Reshaping a nanobody against KhpA

The starting design was a nanobody modelled against KhpA, an RNA-binding protein from Bdellovibrio.

Target sequence: MESGGFVDDRMRLAQLLKNIVQEMTSCPGEVEVTFQSGEKTTVYHITVPEGFRGKLIGAQGRNITALRGIIGAMAGNHGFRAVIELVA

Starting nanobody: QVQLQESGGGLVQAGGSLRLSCAASGTLVSSHLTGWYRQAPGKEREFVATISSTNIKAYADSVKGRFTISRDNAKNTVYLQMNSLKPEDTAVYYCAVDLVKNLSELYWGQGTQVTVSS

A model of the two together, with the target as the first chain:
């Protein structure tokens, strides 16, 4: 690994992901995002305040599916694969 | 001028724990990407963990679940709690801060040696 901001694209997507989830859930607490950066795959872990997971998932999984689609496409444009995991 | 002072390194047995500290001056750790890299002899410097101004935390695969990054804004200090240490974690650990968001250039501390004996 070279020095410098080699996770910049992954971090920018993490911030975007946090902002979208915060808006999507309208939760009173701070949404937590942590990610694990591997060679090709970055795993984003999302924690929302208790009781707000349903707003993130949406009816029939519609919201989380859309979110995975958008973030996945952006990650692909930057040369990596993104996985979104909801923390229990 | 920005200064980063690492501390907390040393010799520890495998399975042990260490907590590294990075005290910053000349900049606020709460306003920048700040984190830890490490370099073992004969290897390139590698990413370990980082924390953003909005508390997004990131980890390399090799340390996930064992290392925890955190920040104390009042002390202007970033920490790396290292648990379940392995000989493979032996390296010089560097604190770094990203002062210029669009250039991907890091300002580096002097480093602290971590040695994990088997």
């Amino acid at each position: 690994m070279e020095s410098g901001g080699f996770v910049d694209d992954r971090m920018r997507l993490a911030q975007l992901l946090k902002n979208i989830v915060q808006e999507m859930t309208s939760c009173p607490g701070e949404v937590e995002v942590t990610f694990q950066s591997g060679e090709k795959t970055t795993v984003y872990h999302i924690t929302v305040p208790e009781g707000f997971r349903g707003k993130l998932i949406g009816a029939q999984g519609r919201n989380i599916t859309a979110l995975r689609g958008i973030i996945g496409a952006m990650a692909g444009n930057h040369g990596f694969r993104a996985v979104i995991e909801l923390v229990a | 001028q920005v200064q980063l002072q690492e501390s907390g390194g040393g010799l520890v047995q495998a399975g042990g724990s260490l907590r590294l500290s990075c005290a910053a001056s000349g900049t606020l750790v709460s306003s920048h990407l700040t984190g830890w890299y490490r370099q073992a002899p004969g290897k390139e410097r590698e990413f370990v963990a980082t924390i953003s101004s909005t508390n997004i935390k990131a980890y390399a695969d090799s340390v996930k679940g064992r290392f925890t990054i955190s920040r104390d804004n009042a002390k202007n200090t970033v920490y790396l709690q290292m648990n379940s240490l392995k000989p493979e974690d032996t390296a010089v650990y560097y604190c770094a801060v990203d002062l210029v968001k669009n250039l991907s250039e890091l300002y580096w501390g002097q480093g602290t040696q971590v040695t994990v004996s088997s």

The nanobody sat across a helix and a neighbouring strand of the target. Its CDR2 ran alongside the strand, with K57 and Y59 making backbone hydrogen bonds to the target's V33, F35 and S37, while I56 nestled between strand and helix. Along the helix, the nanobody's Y37 and F47 covered F6, its L33 and S52 met M11, and its T54 hydrogen-bonded to Q15 and K18.

Residues are numbered sequentially along each chain, not by an antibody scheme. All structures and binding outcomes here are predictions from modelled interfaces, not measurements. Each variant was built on and compared with the best design so far, called the parent.

1. For S52L with T54S, the predicted binding verdict was strongly unfavorable. In the parent, these CDR2 residues held the helix, S52 against the target's M11 and T54 against Q15 and K18. The variant had no reliable docking position. Leucine may have crowded M11, or serine may have lost the packing that threonine's methyl group supplied.

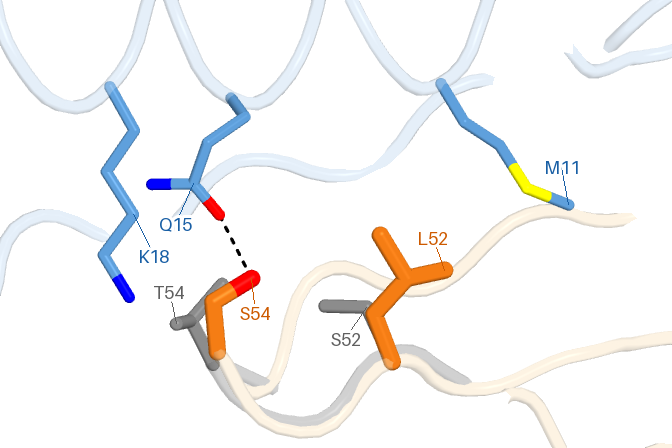
S52L and T54S beside the target's M11, Q15 and K18, with old side chains gray, new ones orange and target residues blue. Here and below, any dashes link polar atoms that lie close in one sampled model; the description keeps to bonds found in a majority of the models.

2. Taken on its own, A58Y appeared to disfavor predicted binding heavily. A58 lay against the target's F35, between the two CDR2 residues that paired with the strand. With tyrosine there, no convincing complex formed, suggesting that the ring had no room between such closely held backbones.

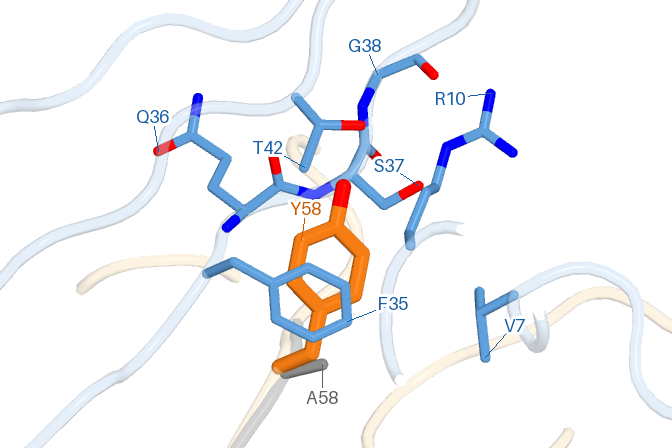
A58Y laid onto the parent's pose, near the target's V7, R10 and F35.

3. With A58R applied, modelled binding was sharply reduced. The small contact with the target's F35 again gave way to an unsettled complex. Arginine is flexible and charged where tyrosine is rigid and aromatic, so their shared bulk was the likeliest problem.

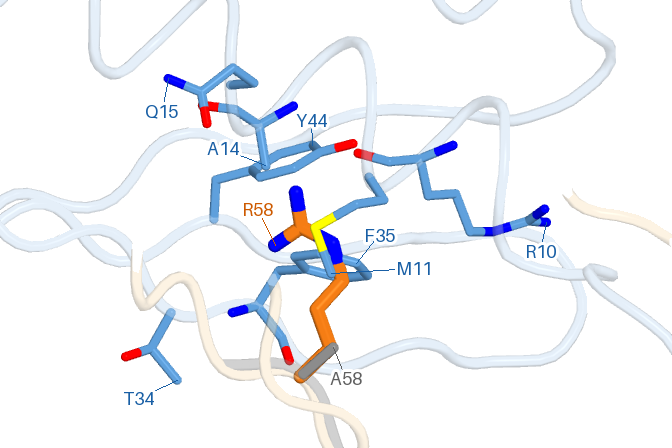
A58R laid onto the parent's pose, near the target's R10, M11 and F35.

4. Incorporating D98T and S104H boosted predicted affinity, and this variant became the parent. In CDR3, D98 had placed a negative charge near the target's D8, whereas the neutral T98 only grazed F6. H104 brushed the target's G4 just as serine had. Relief of charge repulsion was the plausible explanation, though the substitutions were not tested separately.

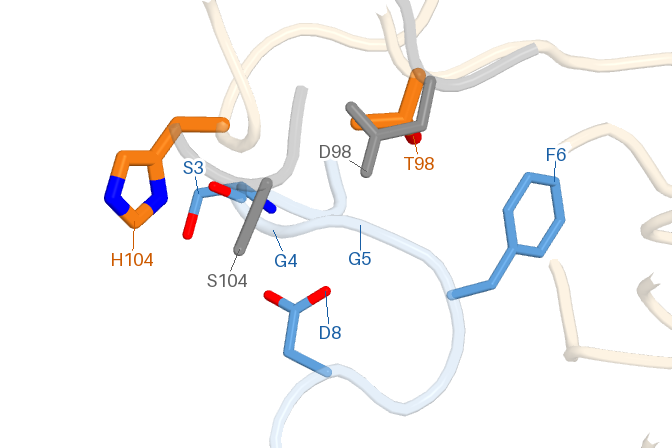
D98T and S104H with the target's G4, F6 and D8.

5. Once Y59F and T98F were introduced, the nanobody became a far weaker binder in the model. Y59 had rested on the target's T34 and paired with its strand, while T98 lightly met F6. No dependable pose remained. Phenylalanine can make the same backbone bonds as tyrosine, so the cause may have been the missing hydroxyl or the new bulk at 98.

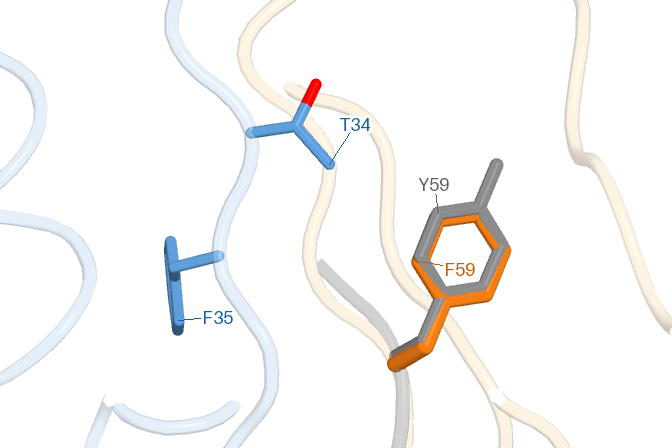
Y59F laid onto the parent's pose, beside the target's T34 and F35.

6. Looking at G35S with K57E, the computed verdict was strongly unfavorable. The nanobody's G35, in CDR1, had skimmed the target's F6, and K57 had bonded to F35 through its backbone. The variant found no clear placement. A side chain at 35 could have crowded F6, or the charge reversal could have suited this acidic target poorly.

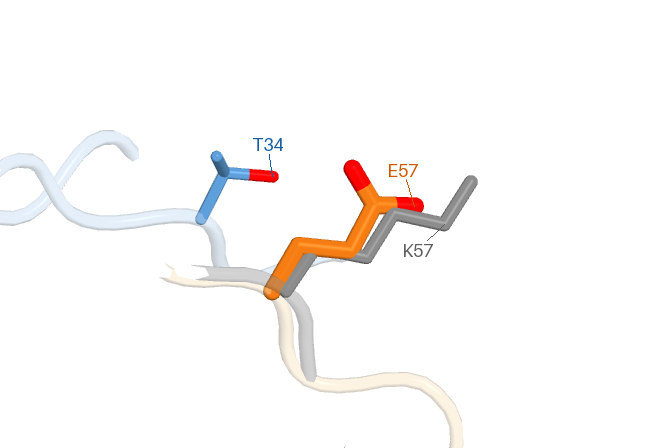
K57E laid onto the parent's pose, beside the target's T34.

7. Taken together, G35E, I56F, Y59S and L103Q appeared to disfavor predicted binding greatly. The nanobody docked in a different pose. F56 lay on the target's R81 and V83, abandoning isoleucine's niche among M11, A14, Q15, K18 and F35, and S59 had no lasting contact in place of the strand pairing. E35 drifted from the target's F6 toward G38, E39 and T41, and Q103 from G4 and G5 toward F35 and S37. These new contacts apparently made a poor replacement for the CDR2 anchors.

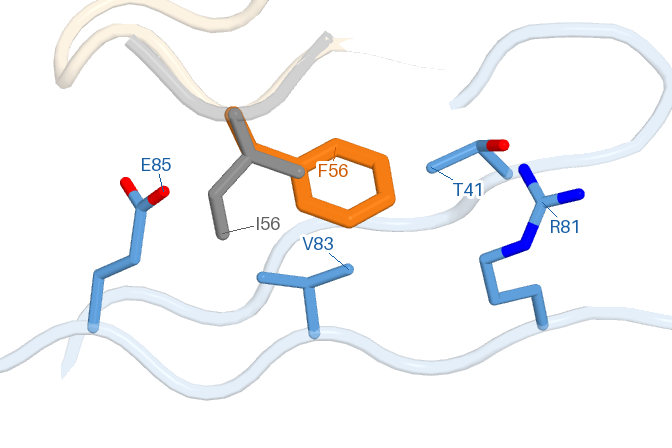
I56F with the old binder laid onto the new pose, near the target's R81 and V83.

8. With A58G applied, predicted binding was enhanced, and the substitution was carried forward. Glycine only brushed the target's F35, and the nanobody's Y59 stopped leaning on T34. The gain therefore came with less packing, which the contacts alone do not explain. Given the tyrosine and arginine results, perhaps even a methyl group was a squeeze here.

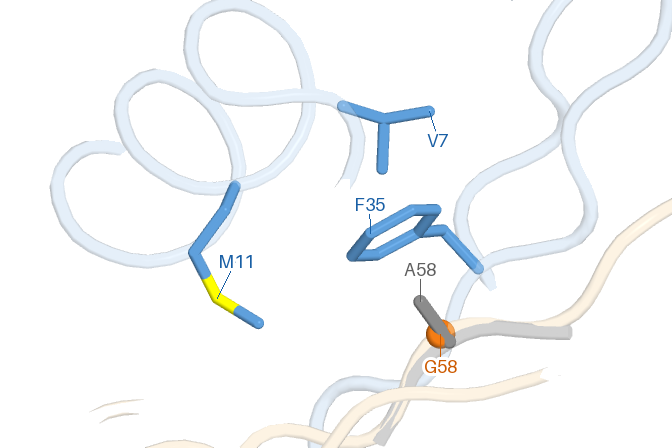
A58G with the target's V7, M11 and F35.

9. Incorporating S30G left expected affinity essentially unaltered, and the parent was kept. Neither serine nor glycine at this CDR1 position made steady contact with the target, so there was probably little to gain or lose.

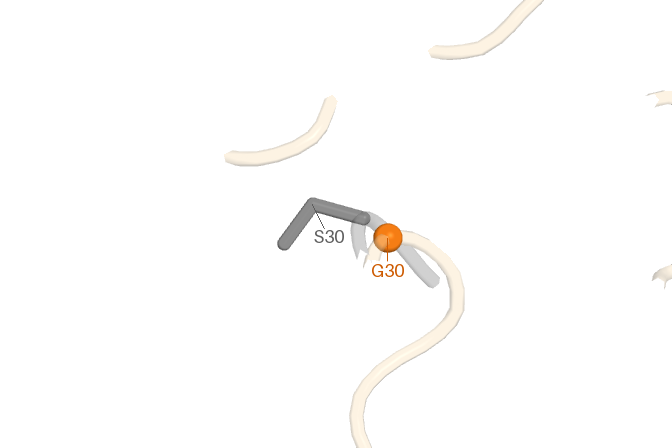
S30G, with no target residue close enough to be drawn.

10. Once T50I, G58R, A96S and L103I were introduced, the nanobody became a much weaker predicted binder. T50 and A96 had pressed on the target's F6, with G58 just reaching F35 and L103 just reaching G4. The variant had no trustworthy pose. Arginine at 58 had already been damaging alone, making it the leading suspect, although the changes around F6 may have contributed.

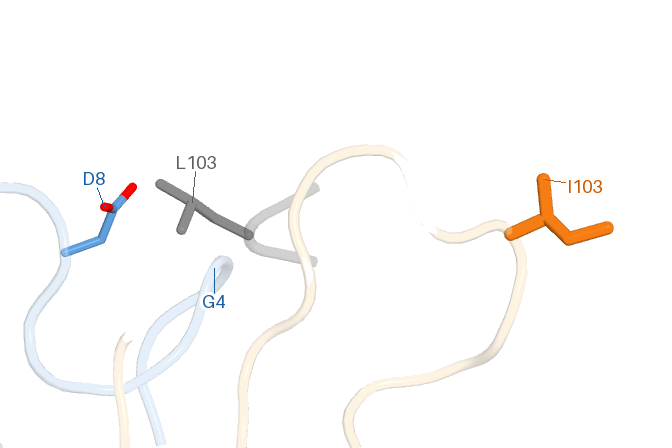
L103I laid onto the parent's pose, near the target's G4 and D8.

11. For G35L, T54N, G58I and Y59F, the modelled verdict was again strongly unfavorable. No stable arrangement replaced the parent's. Two glycines that lay close to the target's F6 and F35 had gained large side chains, which probably caused crowding. T54's bonds to the helix and Y59's place along the strand may also have been disturbed.

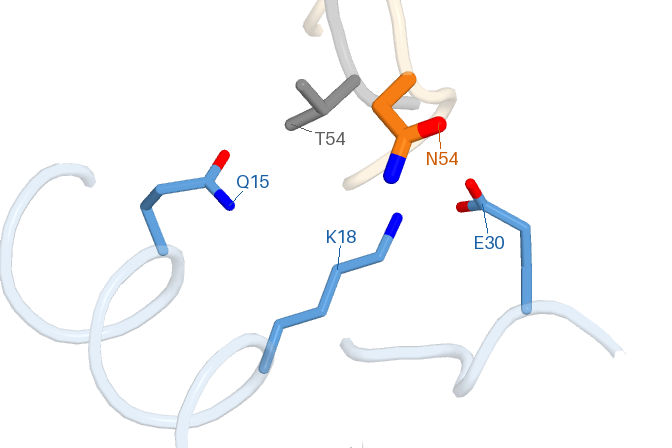
T54N laid onto the parent's pose, near the target's Q15 and K18.

12. As a group, S52I, I56M, G58N and L103N appeared to disfavor computed binding severely. S52 and I56 had shared the target's M11, G58 had skirted F35, and L103 had only a glancing contact with G4. The variant did not dock convincingly. Larger residues at 52 and 58, together with a longer, unbranched one at 56, may have spoiled the close fit of CDR2.

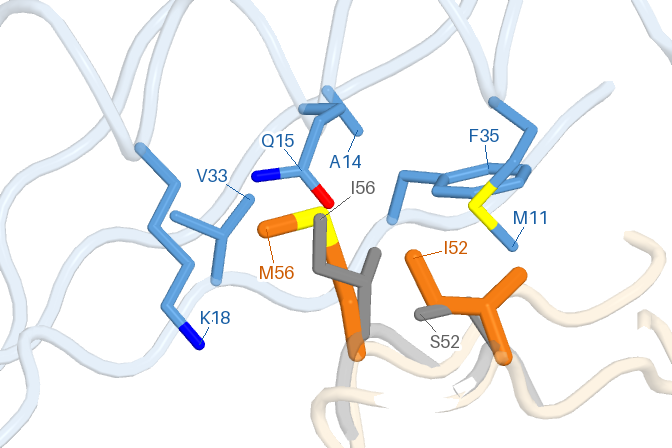
I56M and S52I laid onto the parent's pose, near the target's M11, A14, Q15, K18 and F35.

13. With K57N, V97I, H104N and L106I applied, predicted binding was roughly maintained, and the parent stayed. N57 kept the backbone bond to the target's F35, suggesting that lysine itself was dispensable. In CDR3, I97 and N104 lost faint contacts with the start of the helix, and I106 only grazed G4 where leucine had covered G5 and F6. The nanobody's Y37, T50 and A96 also came off F6, with T50 moving to V7. This end of the interface seemed able to rearrange at little net cost.

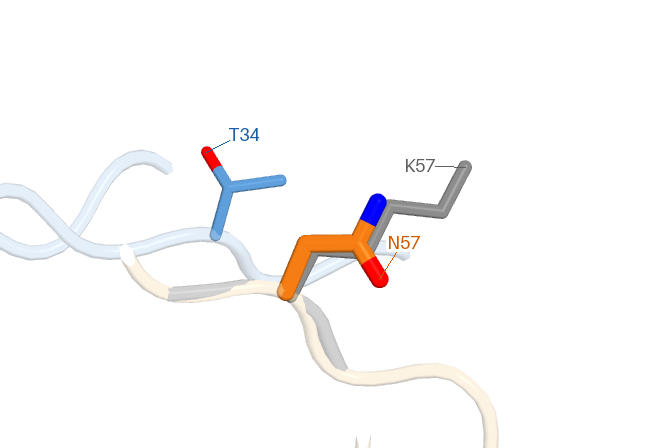
K57N beside the target's T34.

14. Incorporating T50Y, K57A, G58V and T98Y cut predicted affinity drastically. T50 and T98 had been next to the target's F6, and K57 and G58 next to F35, but the variant had no credible pose. Alanine could in principle keep the backbone bond at 57, so the added bulk at 50, 58 or 98 was the more likely cause.

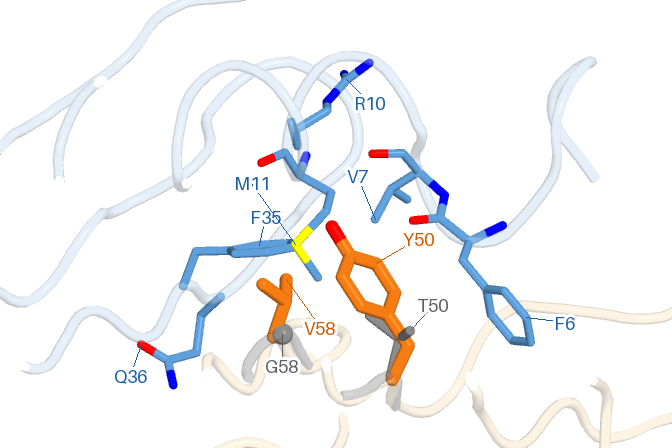
T50Y and G58V laid onto the parent's pose, near the target's F6, V7, M11 and F35.

15. Once G58D and V97Y were introduced, the modelled nanobody became a far weaker binder. The original residues had only lightly met the target's F35 and F6, respectively, yet their replacement left the docking unresolved. Aspartate would put both bulk and charge against the F35 ring, and tyrosine may have crowded CDR3. A light contact evidently need not mean spare room.

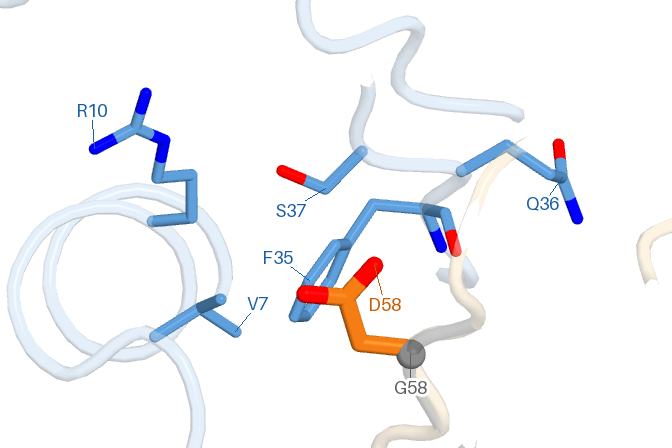
G58D laid onto the parent's pose, near the target's V7, R10 and F35.

16. Looking at K57T, T98R, L103R and L106E, the predicted verdict was favorable, and all four were kept. T57 retained the backbone bond to the target's F35 and added hydrogen bonding to T34. R98 lay against the target's D8 and formed a salt bridge with it. R103 made no steady contact, and E106 traded leucine's packing on G5 and F6 for a light touch on M1, E2 and S3. Elsewhere, the nanobody's K64 gained a hydrogen bond to Q36, its T50 shifted from F6 to V7, and its Y37 and A96 left F6. The new polar bonds probably drove the gain, but no substitution was isolated.

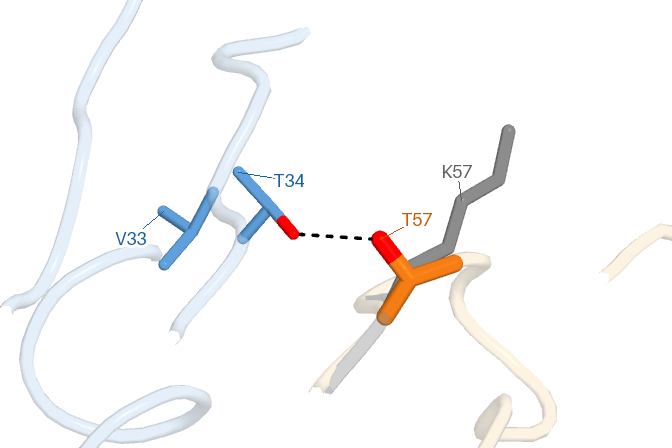
K57T beside the target's V33 and T34.

That variant was the best overall, with a confidently modelled interface and far better predicted binding than the start. It carried K57T, A58G, D98R, L103R, S104H and L106E.

Final nanobody: QVQLQESGGGLVQAGGSLRLSCAASGTLVSSHLTGWYRQAPGKEREFVATISSTNITGYADSVKGRFTISRDNAKNTVYLQMNSLKPEDTAVYYCAVRLVKNRHEEYWGQGTQVTVSS

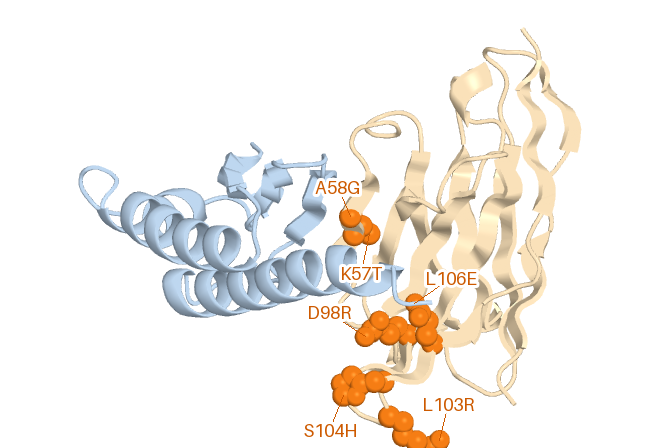
The final complex, with the target pale blue, the binder pale orange and side chains that differ from the start as orange spheres.

The predictions favor a binder whose CDR2 lies tight against the target's strand. Backbone bonds from T57 and Y59 carried that pairing, supported by framework D61 and K64 at the target's Q36. Glycine at 58 was the only substitution to improve predicted binding on its own, and every variant with something larger than alanine there fared far worse. Threonine at 57 offered a short polar side chain for the target's T34.

Against the helix, the favored design kept small S52, hydrogen-bonding T54 and branched, hydrophobic I56, with L33 on the target's M11 and F47 over F6 and V7. Facing the target's D8, position 98 did best with arginine, and the improvement in variant 4 argued against an acid there. The predictions also caution against aromatics at 98, added bulk at 35, 50 and 52, and replacing Y59, although those changes were only tried in combinations. Binder position 30 and the CDR3 residues at 103, 104 and 106 looked more forgiving.